# Shaping a nanobody against a thioesterase superfamily protein

The target, a thioesterase superfamily protein from Alphaproteobacteria: MTLDEANEVLRERFAPWIQDLRLAIEAIHDGRVRMRLPNSPHIARTGGMICGQALMATADTAMVFAVASRFGGFREMATVTQNTSFLRAARAGDLIAEIRILKAGRTLVFGEATMTVEGEDEPAAHATMTYAIAPAKA

The starting nanobody: QVQLVESGGGLVQPGGSLRLSCVDSRSILRDYNANWYRQAPGKERELVAALMVDGDPYYADSVKGRFTISRDNAKNTVYLQMRDLKPEDTAVYYCNLYNIDDFKSLPWGQGTQVTVSS

Backbone model:
């Protein structure tokens, strides 16, 4: 999957409110994704921090592309679990989500997201995720 | 410590061309994805073009067909060829090297100013 193909899908194939996040994929390769969530007023809560819903949506969206990049294309898939820990306030910059697949089985894929405000060393959030994918044949 | 040095910016008329360069002093370019970002005054930094290690390019919609990213690994240099420049392209342009395998990027350079005006 090329970076251009991935970003085209991101702009066209997700719910309008996900598109309103203006997410961008900056790198994608074999089960790894770097995704940017622009910091903007419409996703800020009181105090100017990025709301947790935007962080969870970013991780979930990025995992879709991590799976597609590992399998050479999109499959029918469904999130089974996401467990997200919110570790510190995400202020003063864009959020960088870095996703990697931990294990890709025939029907289950396990992944991890680390979400860090650009320029900071410590993560703002961390998630583990499990996705179910459709088998290649019926 | 690795330093990235951007150059090639300047003042140009609308419709003009510039070629930006980014030099990696540590000669590690072949192992990194290369990116060009830009930041106009009062705006957020945005990704303009990317070139994956395998040569897969990406361009923002606002620059498709006008900008071309390339690399020369022997010279440890990344280029951004900009054609048909518009006032909206006015910004400081930054290059960035990013390794997707360990999620590490090099420190930002100082950038190079591009100004498009009549």
């Amino acid at each position: 999957m090329t970076l251009d193909e991935a970003n085209e899908v991101l702009r066209e194939r997700f719910a309008p409110w996900i598109q309103d996040l203006r997410l961008a994929i900056e790198a994608i390769h074999d089960g790894r994704v770097r995704m940017r969530l622009p910091n903007s007023p419409h996703i800020a809560r009181t105090g100017g921090m990025i709301c947790g819903q935007a962080l969870m949506a970013t991780a979930d969206t990025a995992m879709v592309f991590a799976v597609a990049s590992r399998f050479g294309g999109f499959r029918e898939m469904a999130t089974v679990t996401q467990n997200t820990s919110f570790l510190r306030a995400a202020r003063a910059g864009d959020l960088i989500a870095e996703i990697r697949i931990l294990k890709a089985g025939r029907t289950l894929v396990f992944g991890e997201a680390t979400m860090t405000v650009e320029g900071e060393d410590e993560p703002a959030a961390h998630a583990t995720m499990t996705y179910a994918i459709a088998p290649a044949k019926a | 410590q690795v330093q990235l040095v951007e150059s090639g910016g300047g003042l140009v008329q609308p419709g003009g061309s510039l070629r930006l360069s980014c030099v990696d002093s540590r000669s590690i370019l072949r192992d990194y994805n290369a990116n060009w970002y830009r930041q106009a005054p009062g705006k957020e930094r945005e990704l303009v073009a990317a070139l994956m290690v395998d040569g897969d390019p990406y361009y923002a919609d606002s620059v498709k067909g006008r900008f071309t990213i390339s690399r020369d690994n022997a010279k440890n240099t990344v280029y951004l060829q900009m054609r048909d420049l518009k006032p909206e392209d006015t910004a400081v342009y930054y290059c960035n090297l990013y390794n997707i395998d360990d999620f590490k990027s090099l420190p930002w350079g100082q950038g190079t100013q591009v100004t498009v005006s009549s």

The site centres on the target's strands, where Ala27 and Ile28 lie among charged residues including Glu26, Arg32, Arg34 and Glu98. A helical stretch adds Leu3, Asp4, Asn7 and Arg11. The nanobody lays CDR3 across the strands and CDR2 against the helix, and its framework touches both.

Numbering is sequential along each chain and follows no antibody scheme. All structures and outcomes here come from computation, not from measurement. Each design is made from the baseline, the best design so far, and compared with it.

## 1. D101F/F103Y

With D101F/F103Y in CDR3, predicted binding is sharply reduced. In the baseline, Asp101 makes a backbone hydrogen bond to target Arg32, while Phe103 lies against target Arg32, Glu98 and Arg100. The variant has no reliable bound arrangement, and either the new ring at 101 or the added hydroxyl at 103 could be responsible.

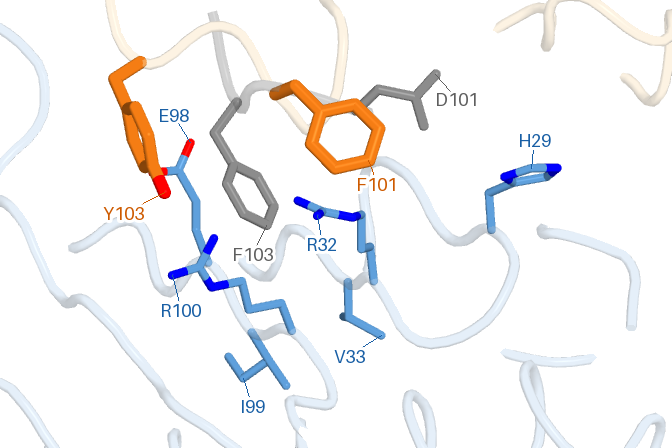
D101F/F103Y laid onto the earlier pose near target Arg32, Glu98 and Arg100, with old side chains gray, new ones orange and target residues blue. Here and below, any dashes link polar atoms that lie close in one sampled model; the text goes by what most predictions agree on, which may be fewer bonds.

## 2. D54N

Predicted binding is improved by D54N, which joins the baseline. Neither side chain at this CDR2 position keeps a steady contact, and nearby Asp56 loses its packing against target Thr2. Removing a negative charge may suit a site with several acidic residues, but the contacts do not explain the gain.

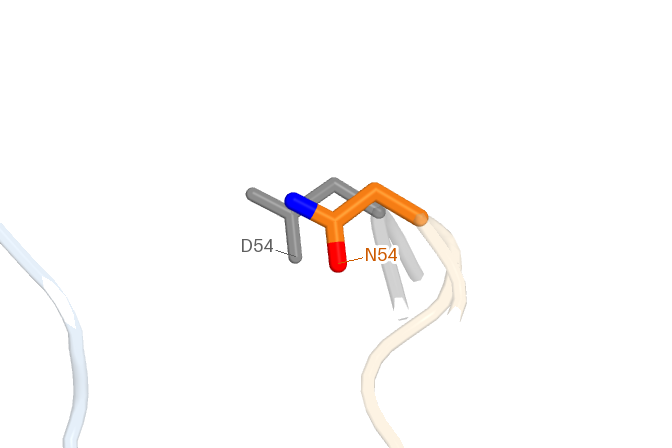
D54N, with no target residue close enough to be drawn.

## 3. Y98I

Y98I greatly reduces predicted binding. Tyr98 of CDR3 rests on target Ala27 and Arg34 and hydrogen-bonds to target Glu98. Isoleucine offers neither the flat ring nor the hydroxyl, which may be why no convincing complex emerges.

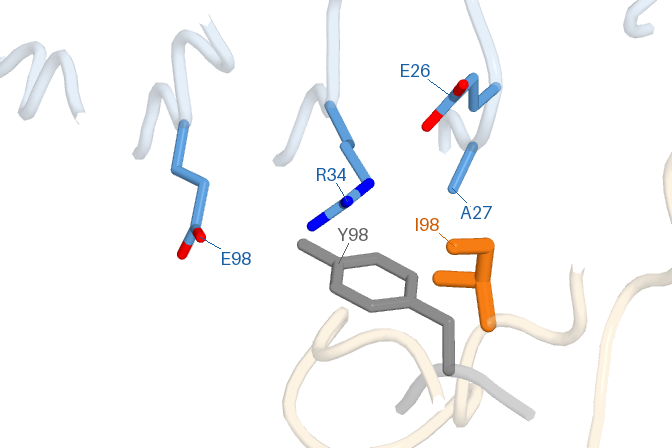
Y98I beside target Glu26, Ala27, Arg34 and Glu98.

## 4. N33R

After N33R in CDR1, predicted binding is much reduced. Asn33 only grazes target Ala27, yet the arginine variant cannot be placed with confidence. Although target Glu26 is a potential charge partner, there may be too little room for so long a side chain.

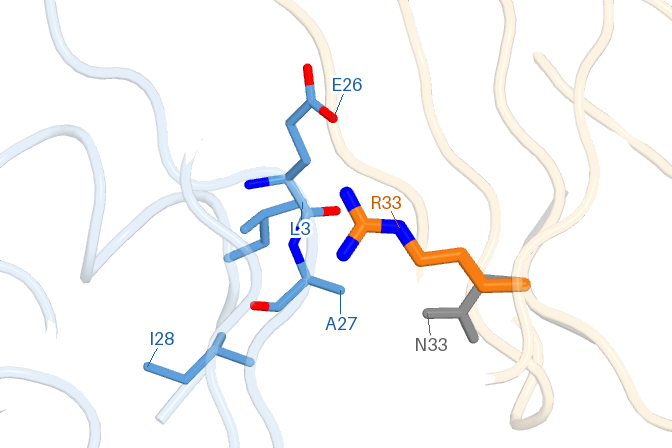
N33R laid onto the earlier pose near target Leu3, Glu26, Ala27 and Ile28.

## 5. F103W

F103W leaves predicted binding sharply reduced. Phe103 of CDR3 sits against target Arg32, Glu98 and Arg100, whose aliphatic stems can support a ring. Tryptophan gives no dependable pose, suggesting that the larger indole fits this surface poorly.

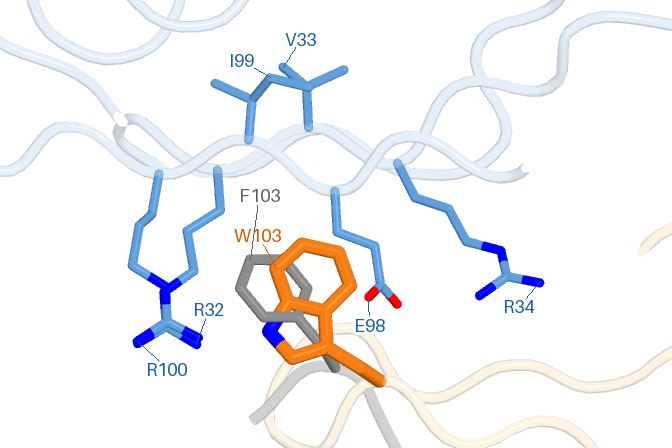
F103W beside target Arg32, Glu98 and Arg100.

## 6. D101E/D102R

D101E/D102R improves predicted binding, and both CDR3 replacements are carried forward. In the preceding baseline, Asp101 only brushes target His29 and Arg32, whereas Glu101 makes a backbone hydrogen bond and a salt bridge with Arg32. Position 102 has no steady contact before or after, and binder Ile100 loses its packing on target Val33. Glutamate's extra methylene plausibly brings the charge within reach, though neither replacement is tested alone.

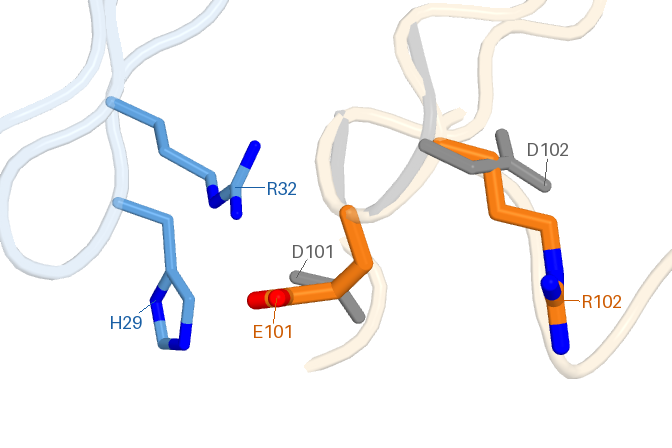
D101E/D102R beside target His29 and Arg32.

## 7. N35W

Predicted binding is reduced with N35W. Asn35 of CDR1 has no lasting contact, while tryptophan lies against target Glu26 and Arg34 and hydrogen-bonds to the Glu26 backbone. However, binder Tyr37 stops packing on that glutamate, and binder Glu44 loses a salt bridge to target Arg22. The bulky ring seems to cost the framework more than it adds.

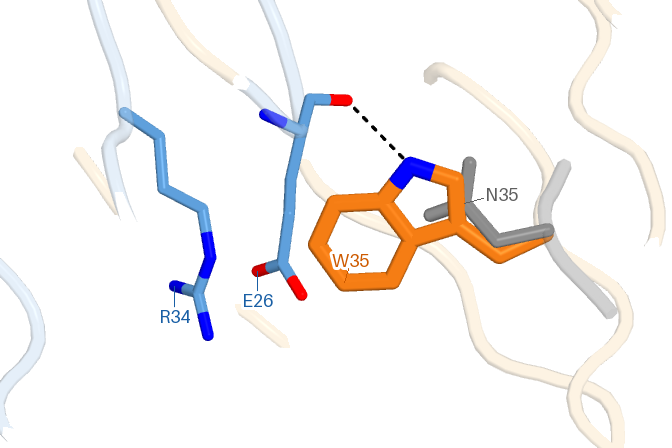
N35W beside target Glu26 and Arg34.

## 8. Y98D

With Y98D, predicted binding is greatly reduced, and no reliable pose remains. The ring that covers target Ala27 and Arg34 is gone, and a carboxylate replaces the hydrogen-bond partner of target Glu98. Lost packing is a likely cause, perhaps compounded by charge repulsion.

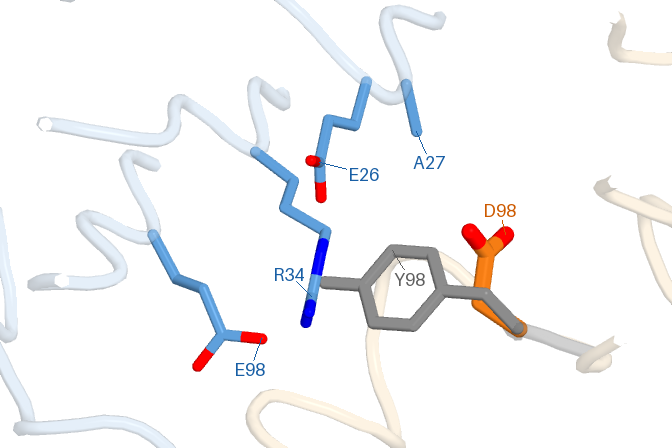
Y98D laid onto the earlier pose near target Ala27, Arg34 and Glu98.

## 9. S105E

S105E in CDR3 reduces predicted binding. Serine just reaches target Arg34, and glutamate turns that touch into a salt bridge, but it also comes close to target Glu118. Meanwhile, binder Glu44 and Asp61 lose their salt bridges to target Arg22 and Arg11, respectively. Repulsion and these losses probably outweigh the new pairing.

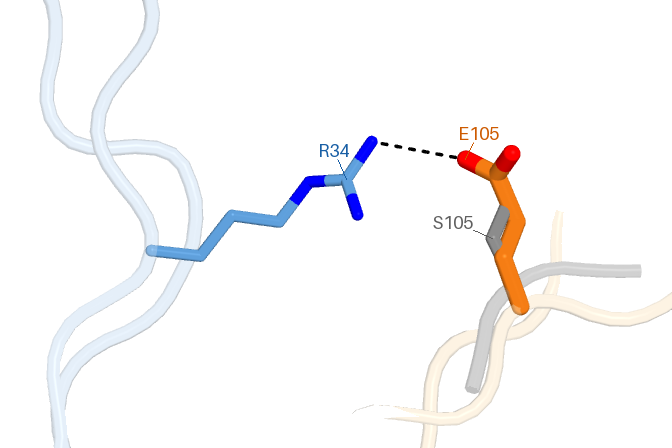
S105E beside target Arg34.

## 10. M52F

Predicted binding is heavily reduced by M52F. In the baseline, Met52 of CDR2 leans on Leu3 of the target helix. Phenylalanine is also hydrophobic but yields no trustworthy complex, so the contact may depend on methionine's slim, flexible shape.

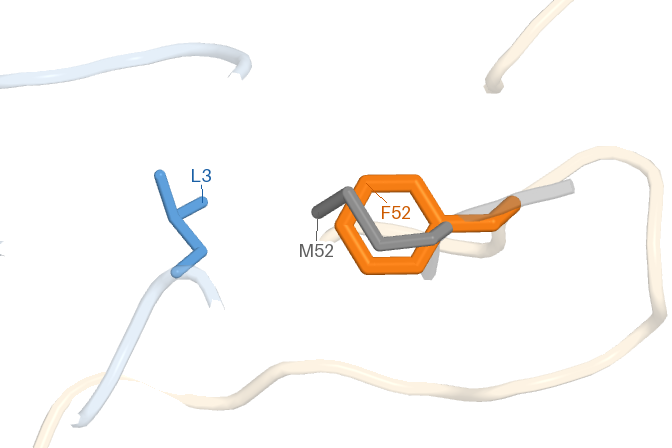
M52F beside target Leu3.

## 11. Y59N

Y59N leaves predicted binding essentially unchanged, and the baseline keeps tyrosine. Either residue at this CDR2 position merely skims target Asp4, so the ring appears to contribute little to the interface.

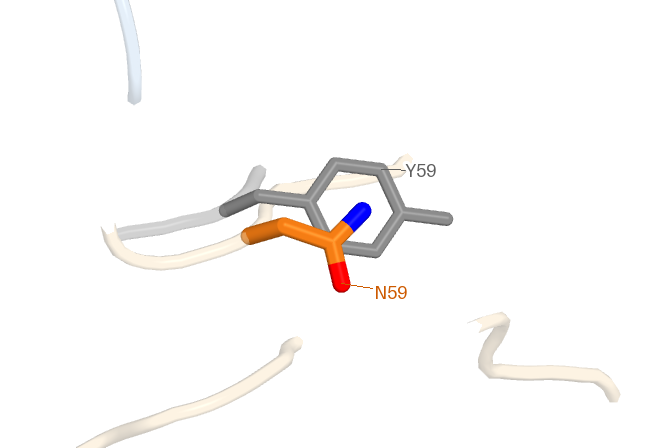
Y59N, with no target residue near enough to be shown.

## 12. Y98S/E101Y

For Y98S/E101Y, predicted binding is sharply reduced, with no credible placement on the target. Serine is probably too short to reproduce Tyr98's contacts with target Ala27, Arg34 and Glu98, and tyrosine at 101 cannot form the salt bridge to target Arg32. The two effects cannot be separated here.

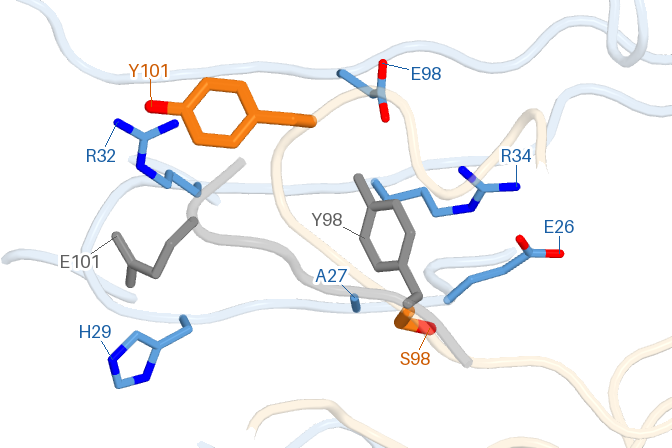
Y98S/E101Y laid onto the earlier pose near target Ala27, Arg32, Arg34 and Glu98.

## 13. L106V

With L106V, predicted binding is improved, and this design becomes the baseline. Neither leucine nor valine at this CDR3 position holds a steady contact with the target. The smaller, β-branched residue might help the loop adopt its bound shape, but the contacts offer no explanation.

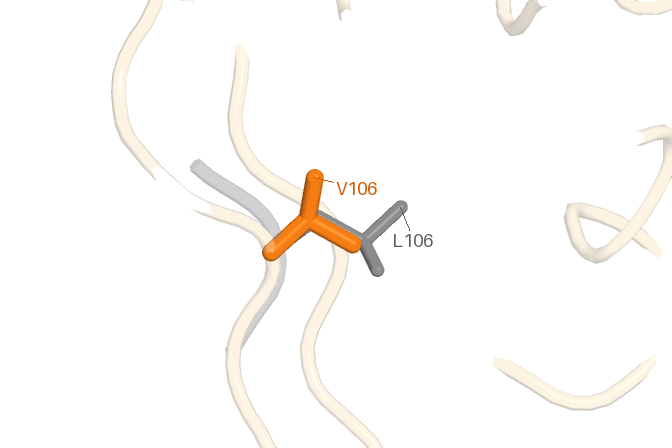
L106V, with no target residue close enough to appear.

## 14. I100L

I100L reduces predicted binding. Ile100 of CDR3 nestles against target Ala27, Ile28, His29 and Arg32. Leucine keeps all these partners and adds target Val33, while a close approach between binder Asp61 and target Asp4, both negative, disappears. These changes do not account for the decline, though isoleucine's branching may suit the local shape better.

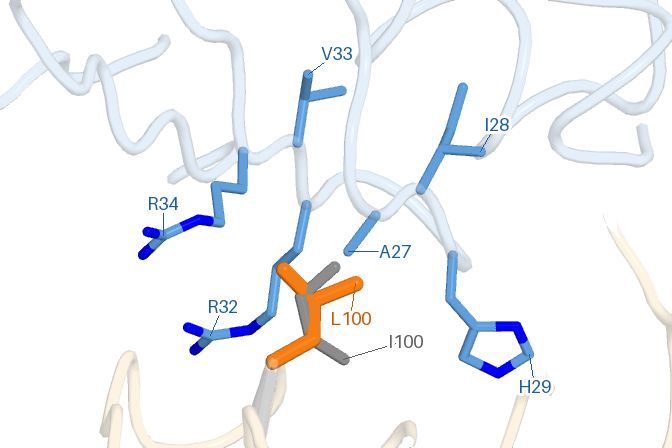
I100L beside target Ala27, Ile28, His29, Arg32 and Val33.

## 15. I100M/E101N

Predicted binding is greatly reduced by I100M/E101N, and the pose becomes uncertain. Methionine puts a flexible chain where branched Ile100 meets the target strands, and asparagine removes the charge that pairs with target Arg32. Either or both could matter.

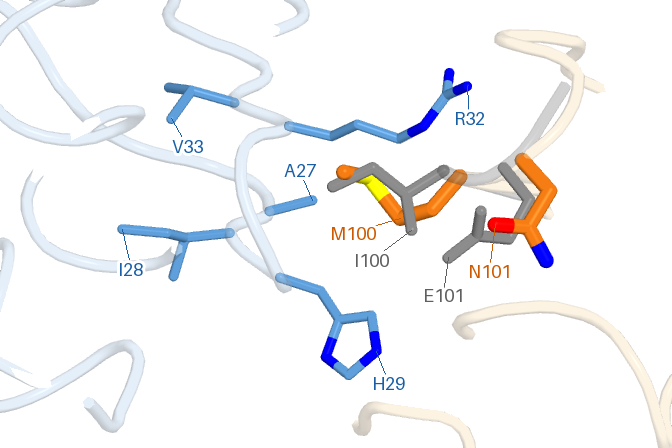
I100M/E101N beside target Ala27, Ile28, His29 and Arg32.

## 16. Y98F/I100L

Y98F/I100L sharply reduces predicted binding, leaving no well-defined complex. I100L alone costs less and retains a pose, so Y98F appears to add to the damage. Phenylalanine keeps the ring but lacks the hydroxyl, which points to the hydrogen bond with target Glu98, at least when binder position 100 is leucine.

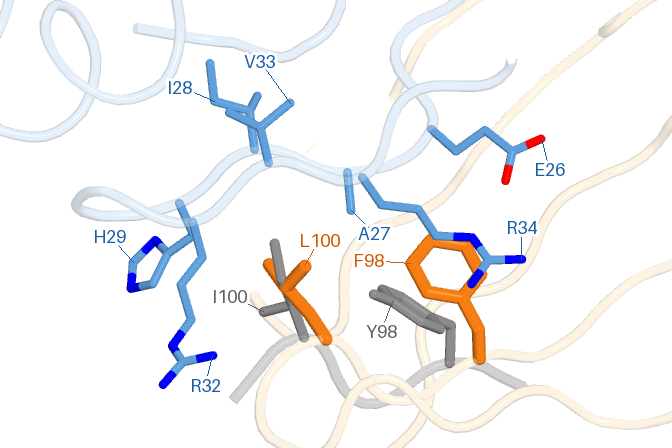
Y98F/I100L beside target Ala27, Ile28, Arg32 and Arg34.

## 17. I100E

After I100E, predicted binding is much reduced. The baseline isoleucine covers target Ala27, Ile28, His29 and Arg32, and the glutamate variant finds no reliable fit. Burying a carboxylate on this partly nonpolar patch probably costs more than the nearby arginine can repay.

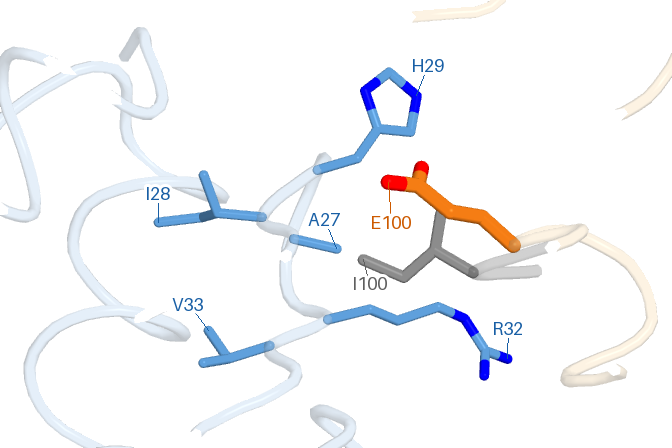
I100E laid onto the earlier pose near target Ala27, Ile28, His29 and Arg32.

## 18. Y98Q

Predicted binding is greatly reduced with Y98Q, which gives no dependable bound structure. Glutamine could in principle hydrogen-bond to target Glu98, but it lacks tyrosine's reach and the ring that lies on target Ala27 and Arg34. Polarity alone seems insufficient.

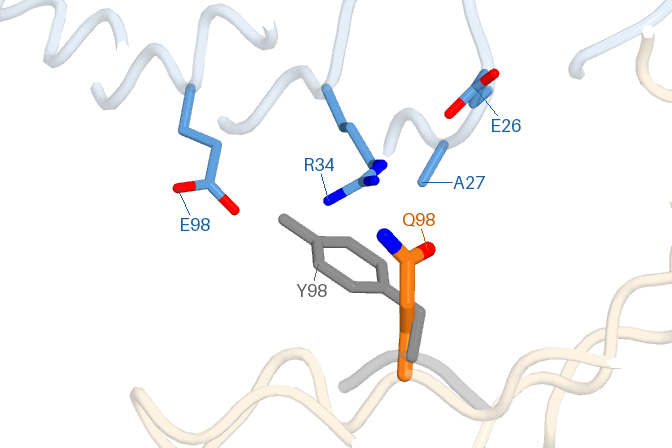
Y98Q laid onto the earlier pose near target Ala27, Arg34 and Glu98.

## The final design

The best overall is design 13, which carries D54N/D101E/D102R/L106V. Its predicted binding is greatly improved over the start, and its interface is modelled with confidence.

Its sequence: QVQLVESGGGLVQPGGSLRLSCVDSRSILRDYNANWYRQAPGKERELVAALMVNGDPYYADSVKGRFTISRDNAKNTVYLQMRDLKPEDTAVYYCNLYNIERFKSVPWGQGTQVTVSS

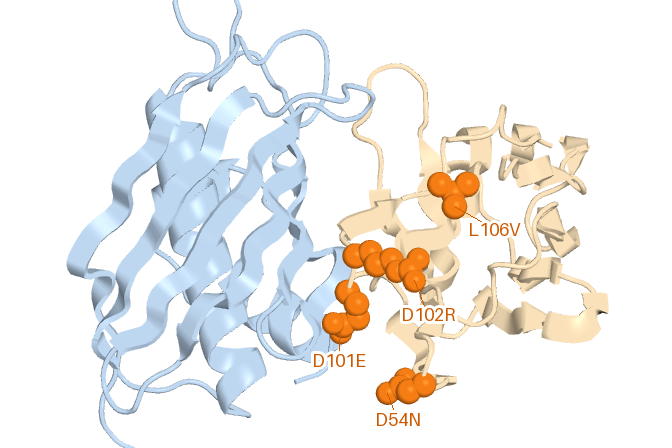
The whole final complex, with the target pale blue, the binder pale orange and side chains that differ from the start as orange spheres.

## What this target wants from a binder

The predictions favor a closely fitted CDR3 on the target strands. Binder position 98 calls for tyrosine, apparently for both its ring and its hydrogen bond to target Glu98. Isoleucine is preferred at 100, even over leucine, and phenylalanine at 103 over tryptophan. Glu101, introduced together with Arg102, supplies a salt bridge to target Arg32.

Around this core, the favored model keeps binder Met52 and Tyr58 on the target helix, binder Tyr37 and Leu47 on target Glu26, and binder Trp108 on target Glu118. Framework Glu44, Asp61 and Lys64 pair with target Arg22, Arg11 and Asp4, respectively. Binder Asn54 and Val106 are favored despite having no steady contact, so positions just outside the interface deserve attention.

The predictions argue against bulky replacements at binder positions 33, 35 and 52, and against negative charge at 98, 100 or 105. They also disfavor new contacts that come at the expense of existing framework salt bridges.